# Nanobody design against the cell division protein FtsE

The target was the bacterial ATP-binding protein FtsE: MIRLFQVQKAYPGCEAALSDVSLEAGEGEFVILWGPSGAGKSTLLHLLLGAERPTQGQVWVGDRNLARISRAEMARHRRRIGVVFQDFRLLFGRSVLDNVSLALVIRGTSRRAAREEAVRWLEELGLGERLDERVERLSGGERQRVAIARALAGSPPILLADEPTSQLDAHWARKAMELFSDQTGRGAVVVLATHDPRFLQDLRHRLVRIDGGRVAEEVAG

The starting binder was this nanobody: QVQLQESGGGLVQPGGSLRLSCAASGSISSSTPVGWYRQAPGKQREPVAISVSESLTNYAEPVKGRFTISRDNAQNKVYLQMNSLKPEDTAVYYCWLIDMARSTLSWGQGTQVTVSS

Co-folded model of the target and the binder:
């Protein structure tokens, strides 16, 4: 279960990116963050990842306040999270296969098992013939599919995604949506920022509109 | 902001039919997501039907096979054909669409549907 309690996040010289945000999501929930560019969606995801700390309020994952856990516990927290970054953050100079398999190795998977699982995910995303290619040689859409494979690898209990289908054609966007939804069927919590209306087709998805750094509207799934 | 106005609600006997209409003040294209929600007394608003595009629709389980969402983009209207109505379908029905210019959901004011013998 993830929870934000009256969260504020302000950056020096700027209006607060988030103001008085409270949000909860439990296992098996799919939460779509919707709203204008700059409304605070990426900031909210970064707080859940533990990459940033709130200026006020609390961020909880399970029974743990992220402000009160050790650095070692924070590292374990991040290893339980699959993340699709808006800028992908792929390891340039490394192969497609390495980008996915290394994420599994960091989580404690043996190198052999990590490579086998990475291949399966990359095949699901249509990259089975591109395993040895360097990621900088890929198109934006192909890079986005690598980032999705990396996030799903290891079936993490928490998935955070920032515009994960923005560069995908309709075929791959639908496939990605199915893969994320399958993870909620396995008990994962998904928090996903998007403007892709095809995510609305699954009526089980919960819609949370963020505007001006605040929760402006919630629509149950 | 796009304005929405529902009509076509009313009192109907179980097994009857109603067709709800929703007029939009702005353009509806083939790719504009539109849908219907409902709220029964004492309950939260719940989804009924969505048309993400003309070819991509979905329905809540209690209404699947009985309700059909459609649209007339030339007239900026969205419809909900409700057949085989049950007392459990009694609710205020709201249409909605995505206002792409503002990145917001636009809601209608709602129309009452009452299914009672």
């Amino acid at each position: 279960m993830i929870r934000l309690f009256q969260v504020q996040k302000a950056y020096p010289g700027c209006e607060a990116a988030l103001s008085d945000v409270s949000l909860e999501a439990g296992e098996g929930e799919f939460v779509i963050l919707w709203g204008p560019s700059g409304a605070g969606k990426s900031t909210l995801l970064h707080l859940l990842l533990g990459a940033e700390r709130p200026t006020q309020g609390q961020v909880w994952v399970g029974d743990r306040n992220l402000a009160r856990i050790s650095r070692a516990e924070m590292a374990r927290h991040r290893r339980r999270i699959g993340v699709v970054f808006q800028d992908f953050r792929l390891l340039f100079g490394r192969s497609v296969l390495d980008n996915v398999s290394l994420a599994l190795v960091i989580r404690g998977t043996s190198r052999r098992a990590a490579r086998e699982e990475a291949v399966r995910w990359l095949e699901e995303l249509g990259l089975g013939e591109r395993l040895d290619e360097r990621v900088e040689r890929l198109s934006g859409g192909e890079r986005q599919r690598v980032a999705i494979a990396r996030a799903l690898a290891g079936s993490p209990p928490i998935l955070l995604a920032d515009e994960p289908t923005s560069q995908l054609d309709a075929h791959w966007a639908r496939k990605a949506m199915e893969l994320f939804s399958d993870q909620t069927g396995r008990g994962a919590v998904v928090v996903l920022a998007t403007h892709d209306p095809r995510f609305l087709q699954d009526l089980r998805h919960r819609l949370v509109r963020i505007d001006g750094g605040r929760v402006a509207e919630e629509v149950a799934g | 902001q796009v304005q929405l106005q529902e009509s076509g609600g009313g009192l109907v006997q179980p097994g009857g039919s109603l067709r709800l209409s929703c007029a939009a003040s702005g353009s509806i294209s083939s790719s504009t997501p539109v849908g219907w929600y409902r709220q029964a007394p004492g309950k939260q608003r719940e989804p009924v039907a969505i048309s993400v595009s003309e070819s991509l629709t979905n329905y809540a389980e209690p209404v699947k096979g009985r309700f059909t969402i459609s649209r007339d983009n030339a007239q900026n209207k969205v419809y909900l054909q409700m057949n085989s109505l049950k007392p459990e379908d009694t609710a205020v029905y709201y249409c909605w669409l995505i206002d792409m210019a503002r990145s917001t959901l636009s809601w209608g004011q709602g129309t009452q549907v009452t299914v009672s013998s």

The site on FtsE combined a short helix (P197, R198, L200, Q201), neighboring loops (including G35, P36, H195 and L203) and strands carrying W34, L207, R209, E217 and V219. The binder's CDR2 met the helix, while CDR3 and the framework covered the strands. Numbering runs sequentially along each chain, without an antibody scheme.

All structures and binding effects here were computed, not measured. Each candidate was compared with the incumbent, the best design up to that point.

## CDR3 and the surface around target W34

Once E54->P/M100->F was introduced, the predicted interaction strengthened. In CDR3, M100 had made no steady contact, whereas F100 nestled against the target's W34, H195, P197 and L200, a largely nonpolar patch suited to a phenyl ring. Position 54 in CDR2 stayed out of contact, although proline might have shaped that loop. Neither mutation could be credited alone, and both entered the incumbent.

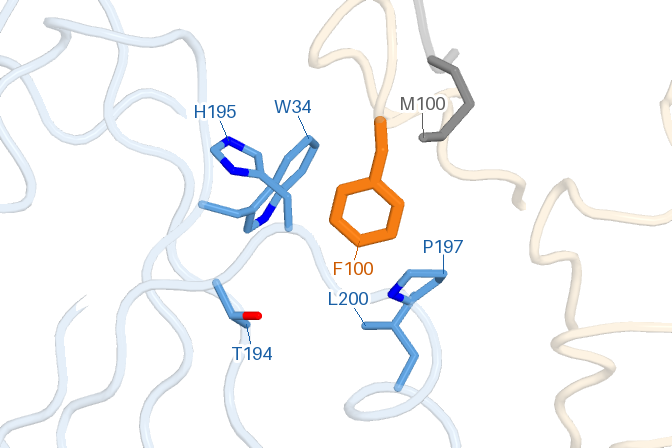
M100->F beside target W34, H195, P197 and L200, with the old side chain gray, the new one orange and target residues blue. Throughout, dashed lines are the polar contacts of just the one model drawn; a bond that most other predictions lack is treated as absent in the text.

The binder was next changed by S103->A in CDR3, and predicted binding was impaired. Alanine retained serine's contacts with target G35 and P36 and its backbone hydrogen bond to R209. The contacts therefore left the loss unexplained, though the missing hydroxyl evidently mattered to the prediction.

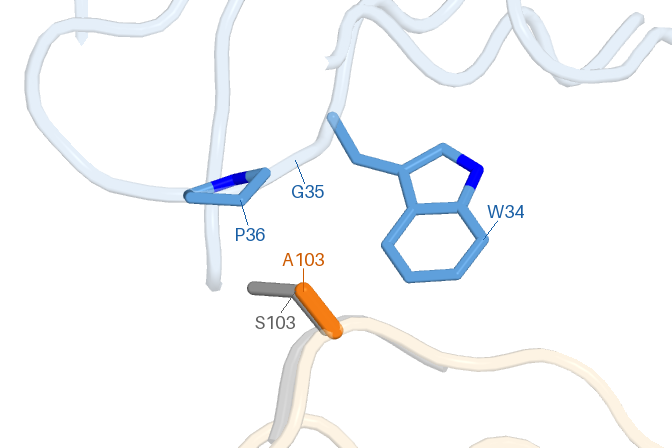
S103->A beside target W34, G35 and P36.

For I50->L/F100->M/S103->G/T104->A, the predicted consequence was a large loss in complex formation. No reliable placement emerged. In CDR2, I50 had rested against target L200 and L203, so its altered branching may have spoiled that fit. Glycine at 103 could also have loosened CDR3.

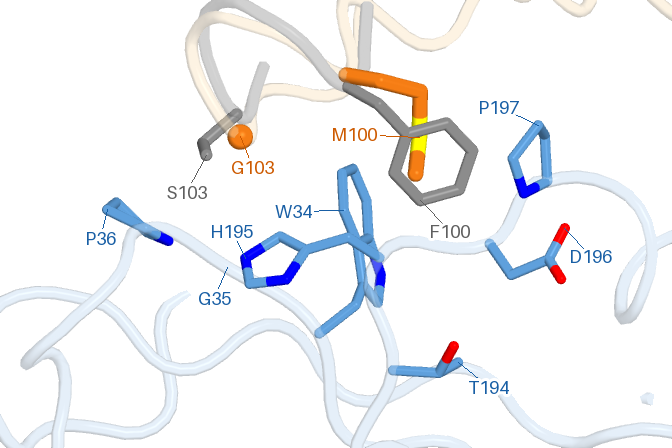
F100->M and S103->G near target W34, G35, P36 and P197.

Candidate S29->T/P33->V/A101->G/L105->S gave roughly equal predicted affinity. In CDR3, S105 kept leucine's contact with target W34 and formed a hydrogen bond to E217, a natural partner for a hydroxyl. However, framework Y37 lost its bond to the backbone of target A220. In CDR1, V33 touched target L200 but no longer P197, while positions 29 and 101 made no steady contact. The incumbent stayed.

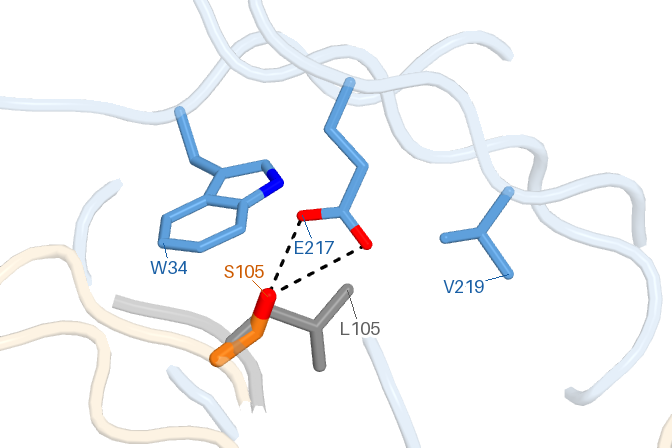
L105->S beside target W34, E217 and V219.

## The target helix and adjoining strands

L56->K in CDR2 was predicted to be strongly unfavorable. Leucine had lain against target Q201, and with lysine the binder could not be placed dependably. A positive charge near target R198, replacing a branched nonpolar group, was a plausible cause.

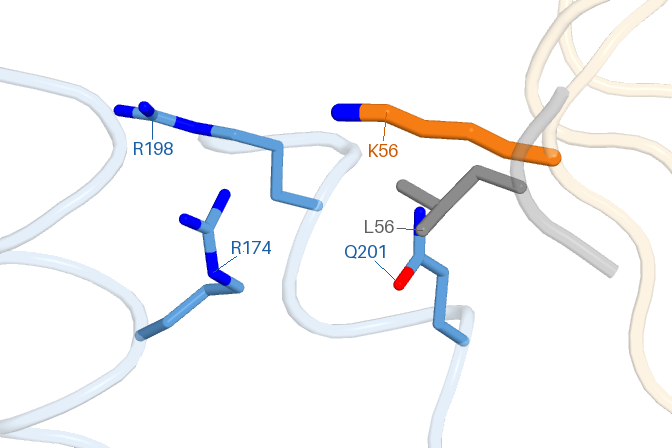
L56->K near target R174, R198 and Q201.

Due to I50->R/S103->Q, the modelled interaction was severely undermined. R50 hydrogen-bonded to the backbone of target L200 and D202 and touched L203 and L207, while Q103 kept serine's contacts. Meanwhile, binder V52 lost target L200, and binder F100 lost target W34. Burying a long, charged side chain among leucines may have cost more than its hydrogen bonds repaid.

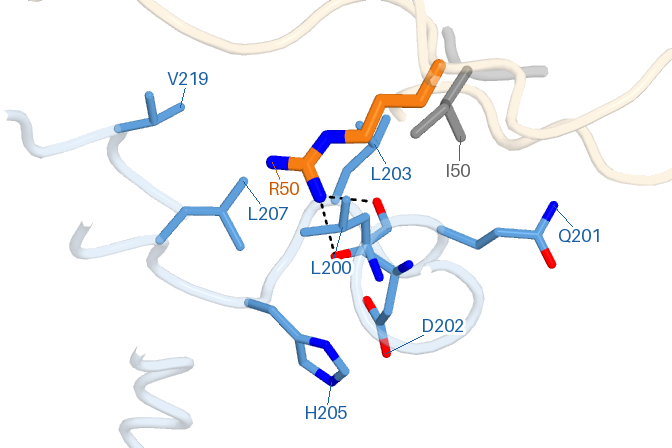
I50->R among target L200, D202, L203 and L207.

With I50->L/L56->S/Y59->F/L105->F in place, predicted binding weakened sharply, and the complex became uncertain. Serine removed much of the surface that L56 had offered target Q201, and phenylalanine added bulk beside target W34 and E217. Either might have contributed, as might I50->L, which had appeared in an earlier large loss.

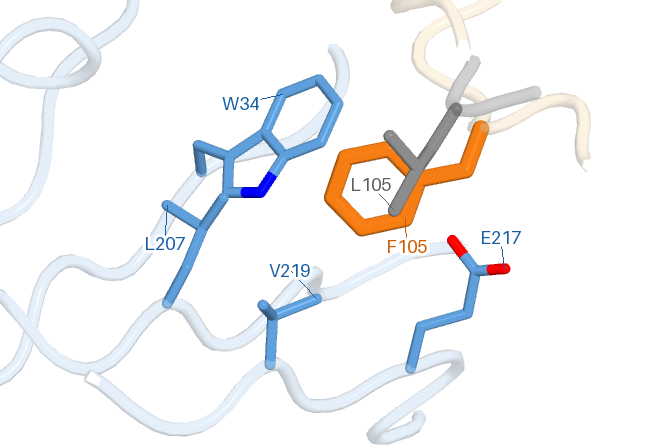
L105->F near target W34, L207, E217 and V219.

The binder was then changed by P33->V alone, and predicted binding was enhanced. This CDR1 position kept target L200 but gave up P197, and binder V52 and I98 both lost contact with L200. Those losses did not explain the gain, though replacing proline may have relaxed the backbone. V33 joined the incumbent.

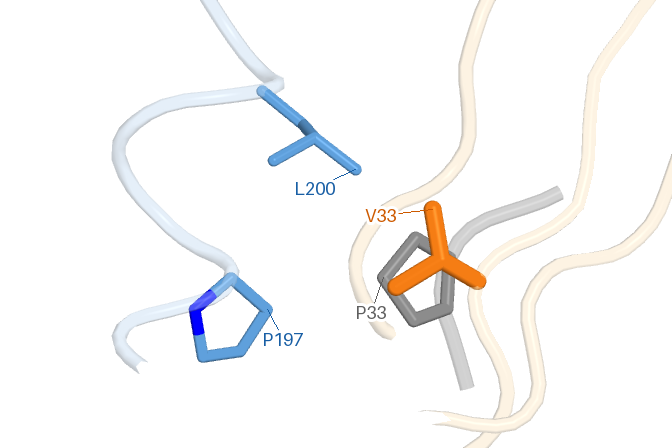
P33->V beside target P197 and L200.

The computed effect of V52->F/L56->Q/Y59->P/I98->L on complex formation was a large loss, with no trustworthy binding geometry. In CDR2, V52 had fitted against target P197 and Q201, where a ring might have been too large. Proline could also have distorted the backbone at 59, and leucine could have altered the fit of I98 against target W34.

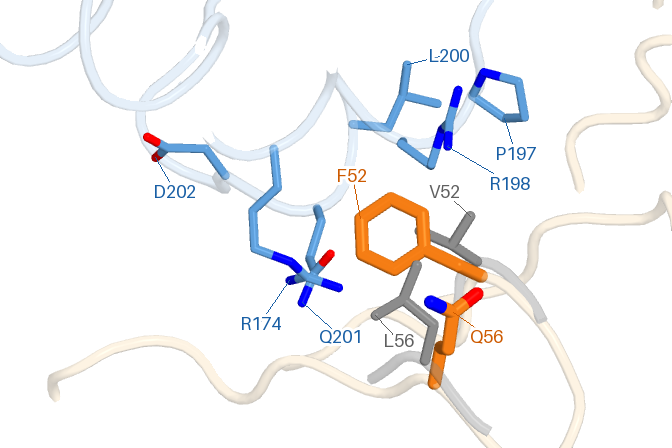
V52->F and L56->Q laid onto the incumbent's pose near target P197, R198 and Q201.

## CDR3 and CDR2 across the site

Candidate V52->L/W96->L/S103->I/L105->R showed a steep fall in predicted affinity. Its position on the target was unresolved. Arginine at 105 could in principle have paired with target E217, but it also brought charge near R209. Isoleucine may have crowded target G35 and P36, where serine had fitted.

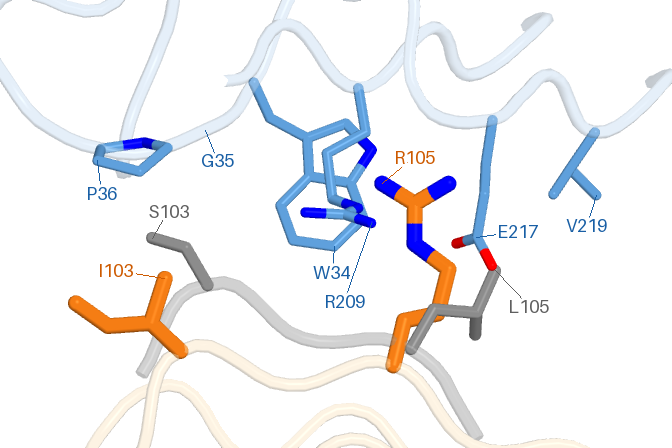
L105->R and S103->I laid onto the incumbent's pose near target G35, P36, R209 and E217.

T57->I/N58->L/F100->S/T104->I was highly unfavorable in the prediction, which settled on no convincing complex. Leucine could not reproduce the side-chain hydrogen bond from N58 in CDR2 to the backbone of target Q201. Serine was probably too small and polar to replace F100. The separate costs remained unknown.

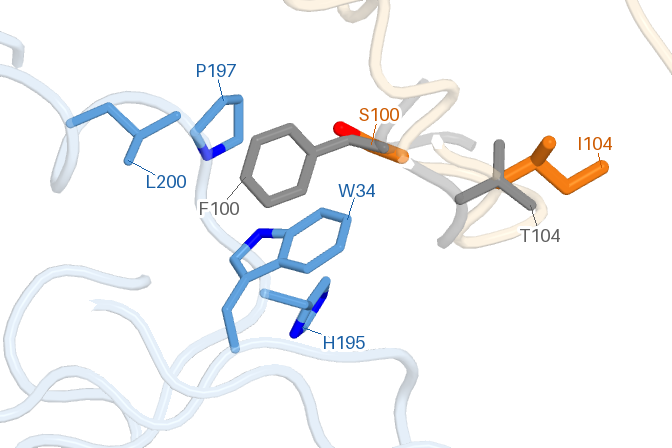
F100->S and T104->I near target W34, H195, P197 and L200.

Owing to I50->T/Y59->F/F100->L/S103->R, the predicted interaction was greatly undermined, leaving the binder without a dependable position. Threonine brought a hydroxyl to the target's L200 and L203, and arginine put bulk and positive charge near target R209. Both were plausible liabilities, but neither was isolated.

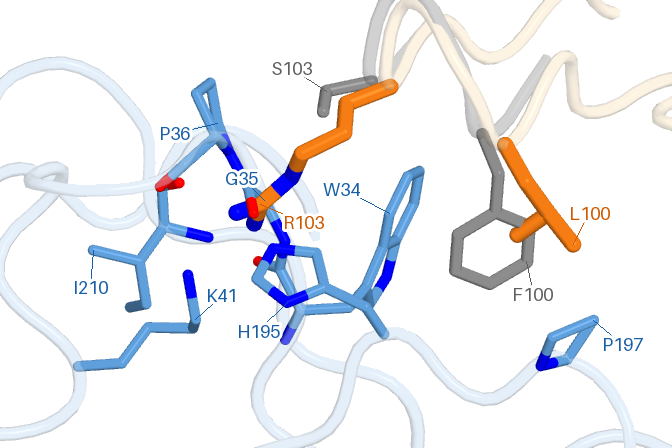
S103->R and F100->L laid onto the incumbent's pose near target W34, G35, P36 and K41.

After L56->I/F100->M/A101->R/L105->S, predicted binding persisted almost unaltered. I56 still met target Q201, M100 reached the same patch as phenylalanine, and R101 made no steady contact. S105 and framework W107 gained hydrogen bonds to target E217, while binder Y37 lost its bond to A220. Gains and losses may have balanced, and the incumbent remained.

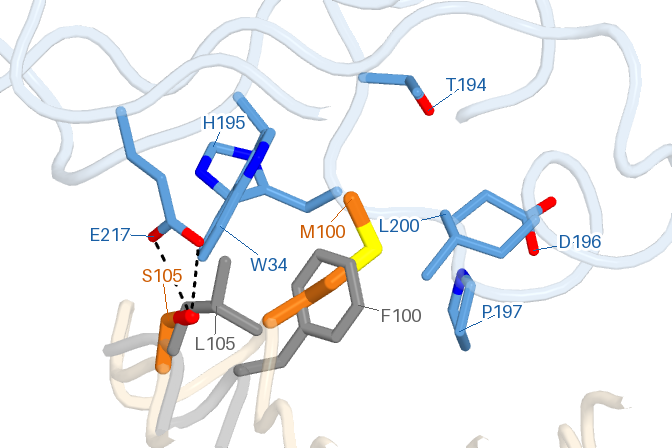
F100->M and L105->S near target W34, H195, P197, L200 and E217.

The binder was changed by S29->T/S55->D/Y59->L/L105->S, and an enhancement of predicted binding followed. S105 and W107 again bonded to target E217, and binder W96 gained contact with target L207. T29 and D55 made no steady contact, and L59, like the tyrosine before it, only grazed target L203. S105 had also appeared in neutral candidates, so the credit belonged to the combination, which became the incumbent.

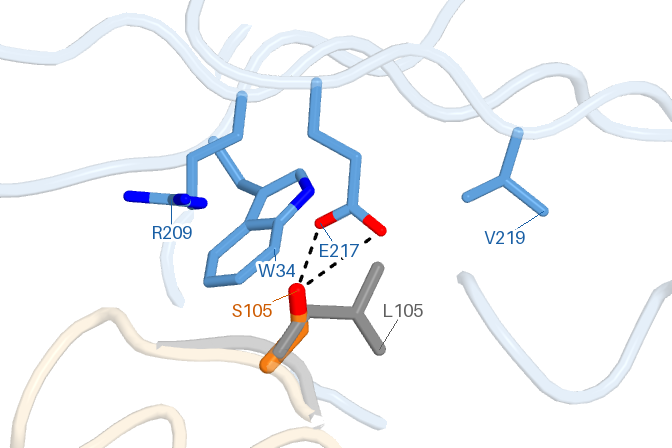
L105->S beside target W34, R209, E217 and V219.

For V52->N/F100->W/S103->G/S105->N, the expected consequence was a large loss in complex formation. The modelled arrangement was unreliable. Asparagine placed a polar group by target P197, tryptophan may have overfilled the space used by F100, and glycine again removed the hydroxyl at 103.

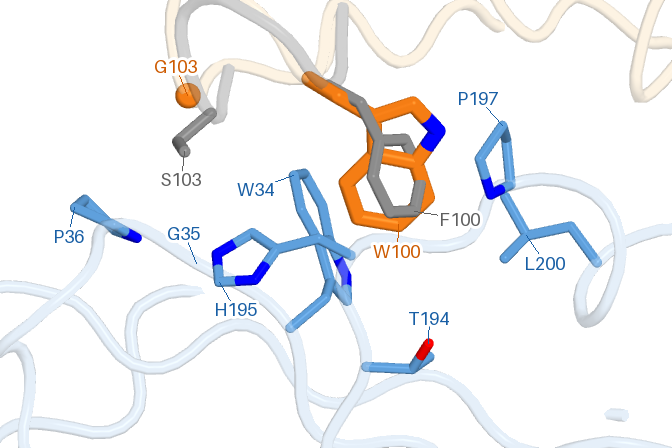
F100->W and S103->G laid onto the incumbent's pose near target W34, G35, P36 and H195.

## Contacts along target P197 to Q201

Candidate T57->I/F100->M was near parity in predicted affinity. Position 57 lost its backbone hydrogen bond to target Q201, while binder I98 regained target L200. Methionine again matched phenylalanine's contacts, suggesting that aromaticity was dispensable here and cautioning against crediting the first gain to F100 alone. The incumbent was retained.

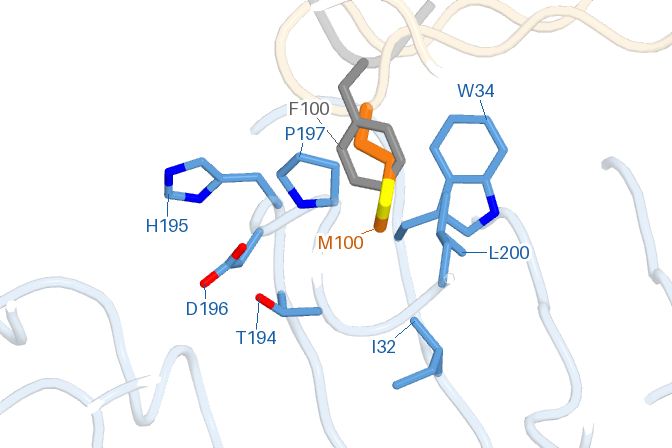
F100->M among target W34, H195, P197 and L200.

F100->D was predicted to be very unfavorable, and no credible complex was obtained. Aspartate probably failed to cover target W34, P197 and L200, and would have buried a negative charge near target D196.

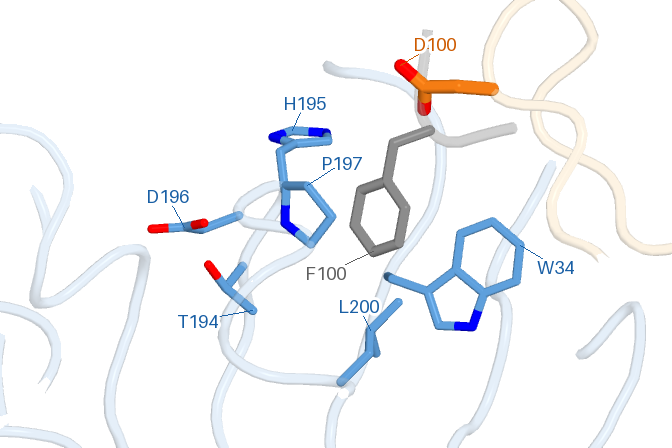
F100->D near target W34, D196, P197 and L200.

Due to L56->Y, the predicted interaction was weakened. Leucine had touched both R198 and Q201 on the target helix, whereas tyrosine kept only Q201. The flat, larger ring apparently fitted less well, and leucine stayed.

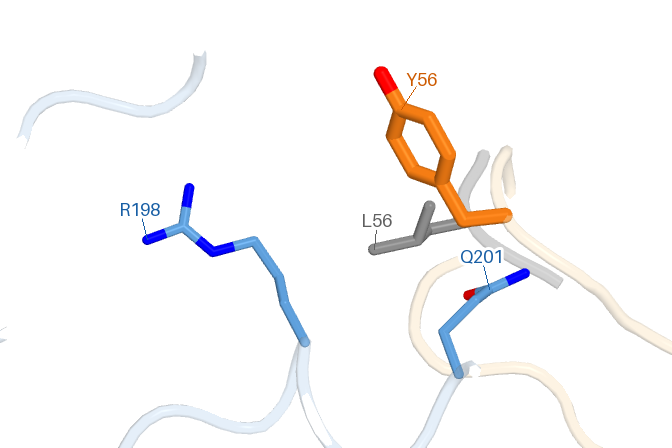
L56->Y beside target R198 and Q201.

## What the predictions favor at this site

The best design carried S29->T/P33->V/E54->P/S55->D/Y59->L/M100->F/L105->S and was predicted to bind far better than the start, with a confidently modelled interface: QVQLQESGGGLVQPGGSLRLSCAASGSITSSTVVGWYRQAPGKQREPVAISVSPDLTNLAEPVKGRFTISRDNAQNKVYLQMNSLKPEDTAVYYCWLIDFARSTSSWGQGTQVTVSS

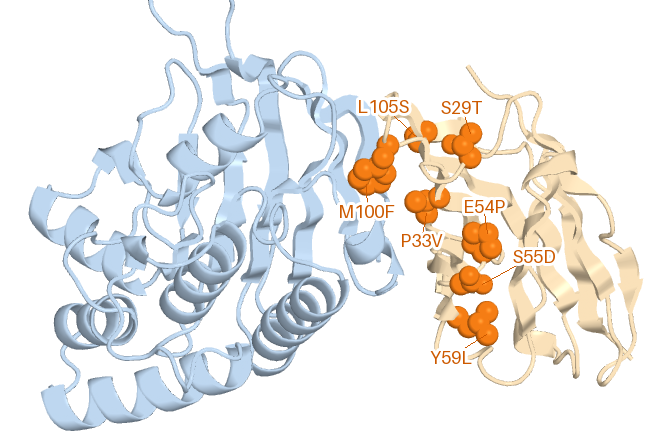
The final complex, with the target pale blue, the binder pale orange and side chains differing from the start as orange spheres.

The predictions favored nonpolar cover for target W34, P197, L200 and L203. Binder position 100 suited phenylalanine or methionine, position 33 preferred valine to proline, and position 56 suited leucine, with isoleucine tolerated in combination. I50 and V52 seemed best left alone, although they were only ever changed alongside other residues.

Polar contacts bordered this core. Binder N58 and the backbone of T57 bonded to target Q201, S105 and W107 bonded to E217, and the backbone of S103 bonded to R209. Serine was preferred at 103, while 105 accepted leucine or serine. Framework Y37 and P47 extended the interface over target V219 and L203.

The clearest things to avoid were aspartate at 100, lysine or tyrosine at 56, and alanine at 103, each predicted to weaken binding on its own. Arginine at 50 was also suspect, since it accompanied a large predicted loss despite forming new hydrogen bonds.